The target was mitochondrial glutaredoxin-2, with the sequence: MAAVINFATDRVRALFRAISRLFEGDEVNEERMAAAKTFVDSILNKYKVAVFSKTYCPYCTKAKDALSSFKLNPDVYHVVELDERSDGQDIQDYLHSITGGRSVPRVFIGGKFFGGGDDTAAAKSSGLLEKQLSEVGAL

The starting design was a 66-residue minibinder: MSLREIRRRLRRAARRGDAREFFEALAEFARGYGEYPEDEYYDAIYVIGEAARRLRRELRRLLAAQ

This is the structural model for those sequences.
Amino acid sequence: MAAVINFATDRVRALFRAISRLFEGDEVNEERMAAAKTFVDSILNKYKVAVFSKTYCPYCTKAKDALSSFKLNPDVYHVVELDERSDGQDIQDYLHSITGGRSVPRVFIGGKFFGGGDDTAAAKSSGLLEKQLSEVGAL
Amino acid sequence: MSLREIRRRLRRAARRGDAREFFEALAEFARGYGEYPEDEYYDAIYVIGEAARRLRRELRRLLAAQ
Repeated sequence: MAAVINFATDRVRALFRAISRLFEGDEVNEERMAAAKTFVDSILNKYKVAVFSKTYCPYCTKAKDALSSFKLNPDVYHVVELDERSDGQDIQDYLHSITGGRSVPRVFIGGKFFGGGDDTAAAKSSGLLEKQLSEVGAL
Repeated sequence: MSLREIRRRLRRAARRGDAREFFEALAEFARGYGEYPEDEYYDAIYVIGEAARRLRRELRRLLAAQ
């Protein structure tokens, strides 16, 4: 129930935000993007592992499950649920500009884009995920 | 109508300052609202937003020029 509501609300919110740009000046749009950049950069600088996620997304759950198996300290691992934020679409737009895609999840390790949900699960199975987490000091 | 053609129509309407065409293309997008895969939906949303930004600028330029 909650996941279906979050899915529908997220889609409607994204559509209305896109249309609202007809009535917003370029300065407002640039301020929103600058704020999204500042927020994402702060997360990437603060945490060795960051997941930009949506609560209703199965691929996001897949990535979070793979990472949770390592029981990472919350000082080094953080999840941002975009569908629970009013600026979620701004953040998605910024993530698109730096990763080439709007899809979630977007997993960052050591401040660098690592991949999506399938990439993260495959890296766990192969042992690469543990290696990457160790290299950045998250383990 | 395909999302590729809808996106093309949105961009064209924005370049021309053509609000009527913009909303016609948006209506076509809305007819498939619940059927788009997640990635295709949000790719289209990005184009709608950028086209809306451009359309606003073009309409203001045209009105200022009188």

The site centred on a target helix that presented nonpolar Ala14, Leu15, Ala18, Ile19 and Leu22, bordered by Arg11 and Arg21. Nearby target loops added Lys54, Tyr56, Arg102 and Ser103. The binder laid its third helix along this surface, supported by its second helix and the loop between them.

None of these binders was made or assayed, so every structure and outcome here is a prediction. Each variant was compared with the parent sequence, meaning the best design up to that point.

Arginine in place of Phe22 and alanine in place of Asp39 in the binder were predicted to weaken binding greatly. The original residues, on the second and third helices, had only grazed target Leu22 and Ser103, respectively. The variant could not be placed reliably on the target, which such light contacts did not explain.

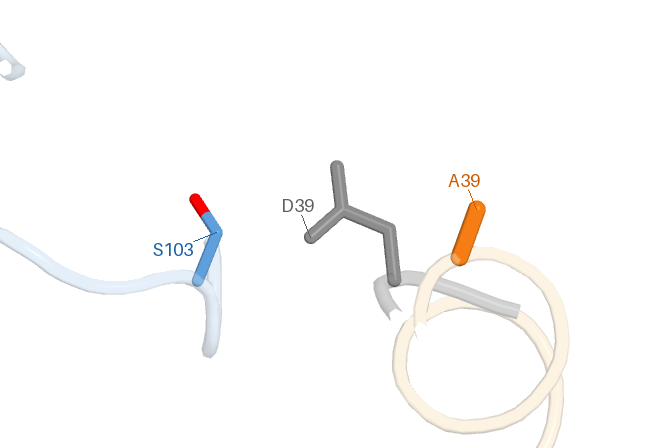
Alanine in place of Asp39, overlaid on the parent pose near target Ser103, with the old side chain gray, the new one orange and target residues blue. Throughout, dashed lines are the polar contacts of just the one model drawn; the text follows the consensus of the predictions, so the two can differ.

Against the parent sequence, asparagine in place of Asp39 with glycine in place of Ala52 was computed to be far worse. Binder Ala52 had rested against target Arg21 and Leu22, and no dependable binding mode remained. Glycine removes that methyl group and tends to loosen helices, though the lost charge at position 39 may also have mattered.

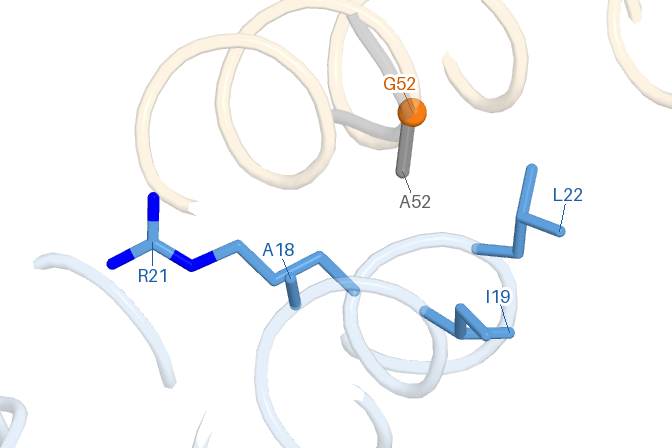
Glycine in place of Ala52, overlaid on the parent pose beside target Arg21 and Leu22.

Scoring aspartate in place of Ala52 with valine in place of Arg56 suggested much poorer binding, and left the complex uncertain. Binder Arg56 had lain along target Leu22, Phe23 and Glu24, hydrogen bonding to the backbone of the last. Valine's side chain cannot make that bond, and the aspartate probably pushed a charge against nonpolar surface.

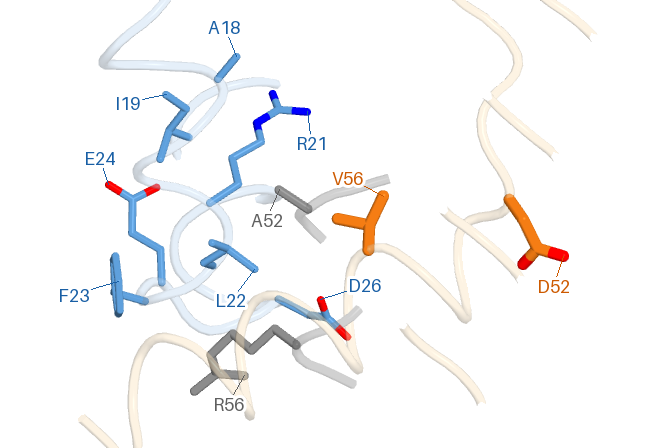
Aspartate in place of Ala52 and valine in place of Arg56, overlaid on the parent pose near target Arg21 to Glu24.

What serine in place of Tyr42 and tyrosine in place of Ile45 produced was far weaker predicted binding, without a trustworthy pose. Binder Tyr42 had hydrogen bonded to target Asp10 and touched Ala14 and Arg102, while binder Ile45 covered target Ala14 and Leu15. Shrinking one and enlarging the other plausibly spoiled the fit of the third helix.

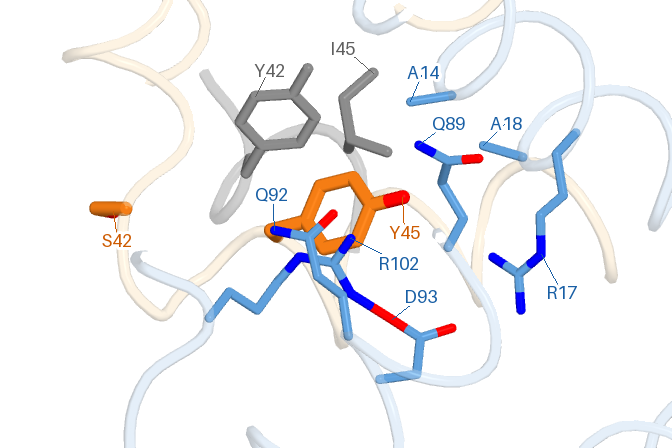
Serine in place of Tyr42 and tyrosine in place of Ile45, overlaid on the parent pose near target Ala14, Ala18 and Arg102.

Arginine in place of Gly49 and tyrosine in place of Arg56 were predicted to weaken binding severely, leaving the binder's position in doubt. Binder Gly49 had sat just within reach of target Ala18 and Arg21. An arginine there may have been crowded and repelled by the target's positive charge, while the second mutation removed the side chain that bonded to target Glu24.

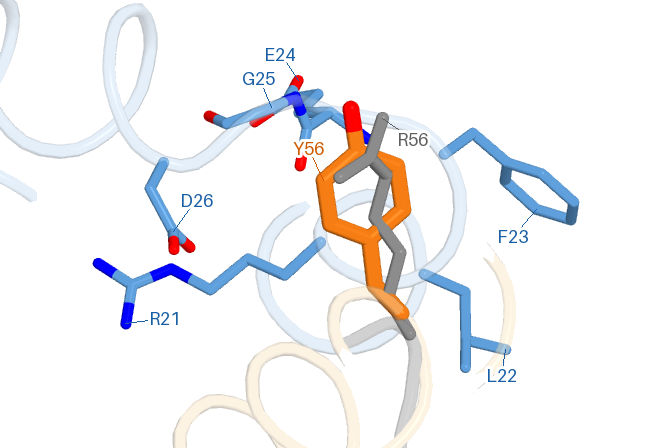
Tyrosine in place of Arg56, overlaid on the parent pose near target Leu22, Phe23 and Glu24.

Relative to the parent sequence, lysine in place of Gly49 with leucine in place of Arg56 was modelled as far worse. Again no clear complex emerged. The likely problems were similar: a long cation beside target Arg21, and a side chain unable to donate a hydrogen bond to the target backbone.

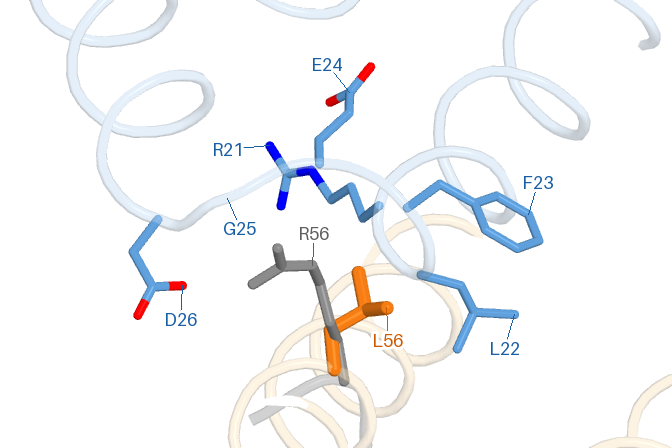
Leucine in place of Arg56, overlaid on the parent pose near target Arg21 to Asp26.

Scoring tyrosine in place of Glu38 with histidine in place of Asp39 pointed to much poorer binding, with no reliable geometry. Binder Glu38 had formed a salt bridge with target Arg11 and a hydrogen bond with target Tyr56. Removing both acids probably left the start of the third helix less suited to its basic surroundings.

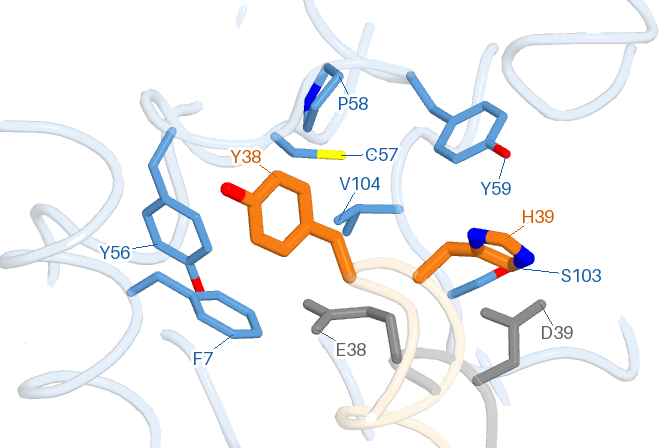
Tyrosine in place of Glu38 and histidine in place of Asp39, with target Phe7, Tyr56 and Ser103.

What tyrosine in place of Ala52 and tryptophan in place of Leu55 gave was a steep fall in predicted binding. Both original residues had leaned on target Leu22. Two large rings may have been too much for that space, although the pose was too uncertain to show it.

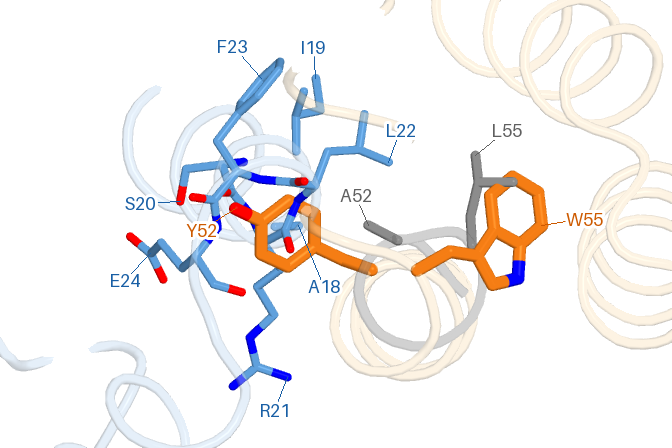
Tyrosine in place of Ala52 and tryptophan in place of Leu55, overlaid on the parent pose around target Leu22.

Leucine in place of Tyr33 and phenylalanine in place of Tyr41 were predicted to strengthen binding greatly, and both were carried forward. The tyrosines had hydrogen bonded to the target backbone at Val12 and Arg11, respectively. Now Leu33, in the binder's loop, met target Leu15 and bonded through its own backbone to target Arg11, while binder Phe41 lay against target Arg11 and Ala14. Nearby, binder Tyr42 left target Asp10 and Ala14 to bond with Lys54, and binder Glu38 lost its bond to target Tyr56. Nonpolar packing seemed to suit this patch better than hydroxyl groups did, but neither mutation was tested alone.

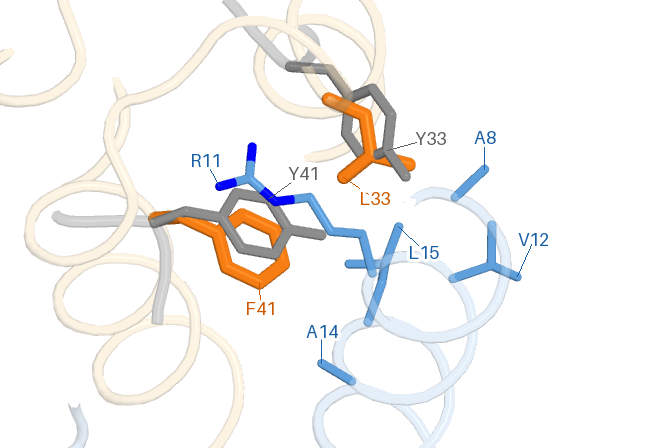
Leucine in place of Tyr33 and phenylalanine in place of Tyr41, with target Arg11, Val12, Ala14 and Leu15.

Against this new parent sequence, valine in place of Ile48 was computed to be about equivalent and was not kept. Both side chains touched target Ala18, so isoleucine's extra carbon apparently added little.

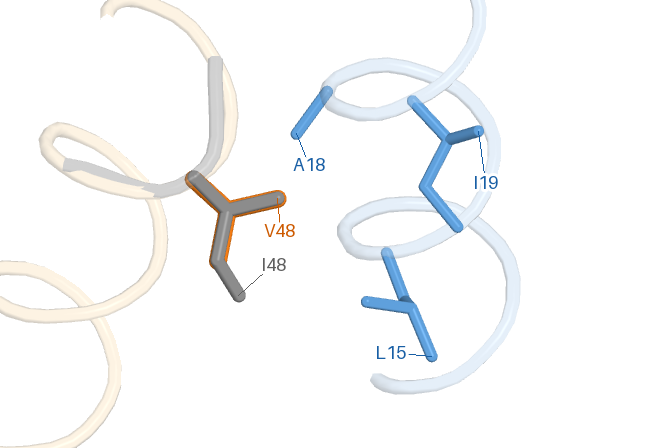
Valine in place of Ile48, with target Leu15, Ala18 and Ile19.

Scoring alanine in place of Gly49 suggested better binding, and the mutation joined the parent sequence. Where glycine had scarcely reached the target, the new methyl group settled onto target Ala18. Binder Tyr42 gained contacts with target Gln89 and Gln92, although binder Glu50 lost its salt bridge to target Arg21 in this model. Alanine probably filled a small gap and steadied the helix.

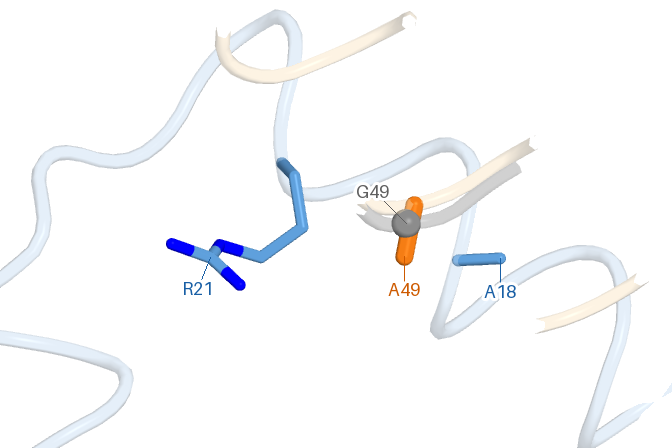
Alanine in place of Gly49, with target Ala18 and Arg21.

What phenylalanine in place of Gly34 and glutamate in place of Tyr42 produced was tighter predicted binding, and both were retained. The loop glycine had only brushed the target, whereas the ring covered target Phe7, Ala8, Arg11 and Val12. Binder Tyr42 had hydrogen bonded to target Lys54, Gln89 and Gln92; glutamate kept the Gln92 bond and formed salt bridges with target Lys54 and Arg102. Binder Asp39 also gained a hydrogen bond to target Ser103. The benefit could have come from nonpolar burial, charge pairing or both.

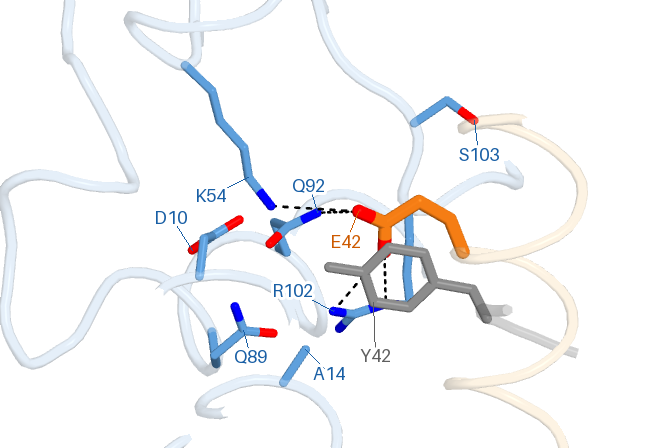
Glutamate in place of Tyr42, with target Lys54, Gln92, Arg102 and Ser103.

Alanine in place of Glu38 and methionine in place of Ala49 were predicted to weaken binding sharply. Binder Ala38 touched target Tyr56 but gave up the salt bridge to Arg11, and binder Met49 reached beyond target Ala18 to Arg21 and Gln89. The hydrogen bonds from binder Asp39 and Glu42 to target Ser103 and Gln92 disappeared. The added packing apparently could not repay these polar losses.

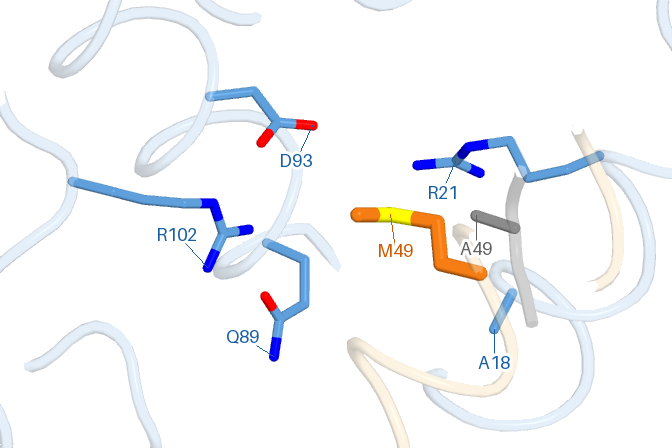
Methionine in place of Ala49, with target Ala18, Arg21 and Gln89.

Compared with the parent sequence, glutamine in place of Leu62 was modelled as roughly equal and was not adopted. Neither residue, near the end of the binder's third helix, made lasting contact with the target.

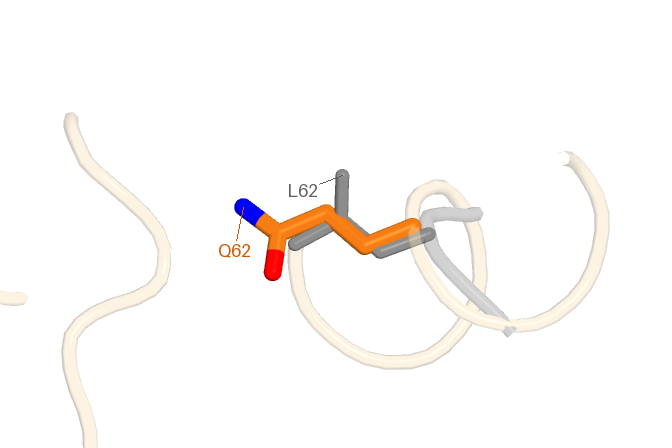
Glutamine in place of Leu62, with no target residue close enough to draw.

Scoring asparagine in place of Tyr46 with leucine in place of Ala52 suggested far poorer binding. Binder Asn46 kept the contact with target His96 and added Arg102, while binder Leu52 held target Leu22 but lost Arg21. Binder Ile48 and Ala49 both came away from target Ala18, as though the larger leucine had propped the helices apart, though the loss of the tyrosine may have contributed.

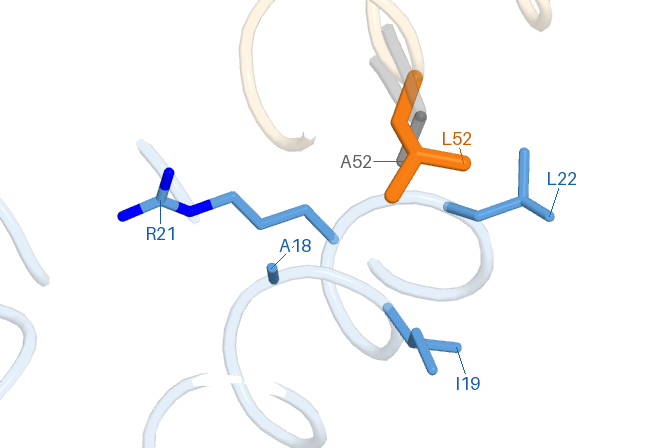
Leucine in place of Ala52, with target Ala18, Arg21 and Leu22.

What asparagine in place of Arg53 gave was essentially unaltered predicted binding, so the parent sequence stood. Asparagine still touched target Arg21 but lacked the salt bridge to Asp26, and binder Glu50 lost its pairing with target Arg21. New hydrogen bonds from binder Arg56 to the target backbone at Arg21 and Glu24 may have compensated.

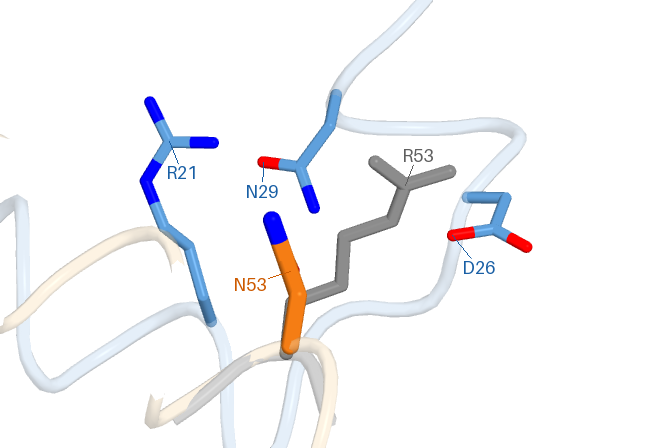
Asparagine in place of Arg53, with target Arg21, Asp26 and Asn29.

Tryptophan in place of both Asp39 and Ile48 was predicted to weaken binding greatly, and no credible pose was found. Binder Asp39 had bonded to target Ser103, and binder Ile48 had rested on target Ala18. One or both sites probably lacked room for so large a ring.

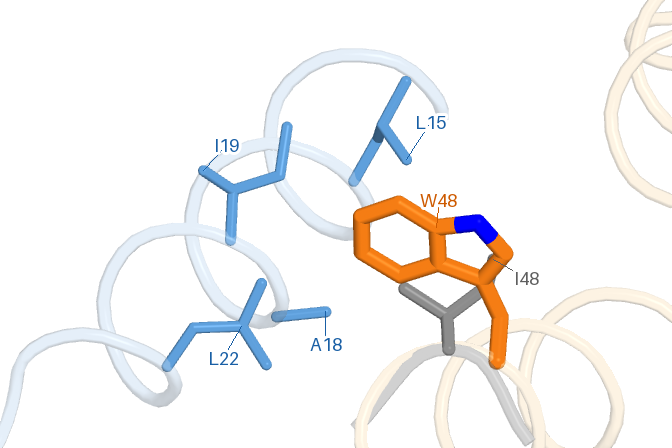
Tryptophan in place of Ile48, with target Leu15, Ala18, Ile19 and Leu22.

The best design overall carried Leu33, Phe34, Phe41, Glu42 and Ala49, and was predicted to bind far better than the start: MSLREIRRRLRRAARRGDAREFFEALAEFARGLFEYPEDEFEDAIYVIAEAARRLRRELRRLLAAQ

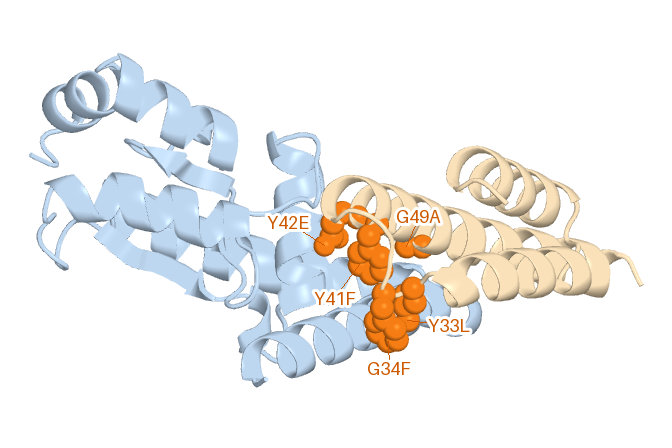
The final complex, with the target pale blue, the binder pale orange and the side chains that differ from the start as orange spheres.

The predictions favored a binder that covered the target helix with nonpolar side chains: Leu33, Phe34 and Phe41 over the target's stretch from Phe7 to Leu15, then binder Ile45, isoleucine or valine at 48, and Leu55 further along. Where the helices ran close, at target Ala18, Arg21 and Leu22, they favored alanine at binder positions 49 and 52. Around this core they favored acids, with binder Glu38 facing target Arg11, binder Glu42 facing target Lys54 and Arg102, and binder Asp39 facing target Ser103.

Binder positions 53 and 62 tolerated the neutral polar residues tried. The changes to avoid were bulk at binder positions 48, 49 and 52, glycine at 52, and the loss of Glu38, Asp39 or Arg56, although each of these warnings rested on variants with paired mutations.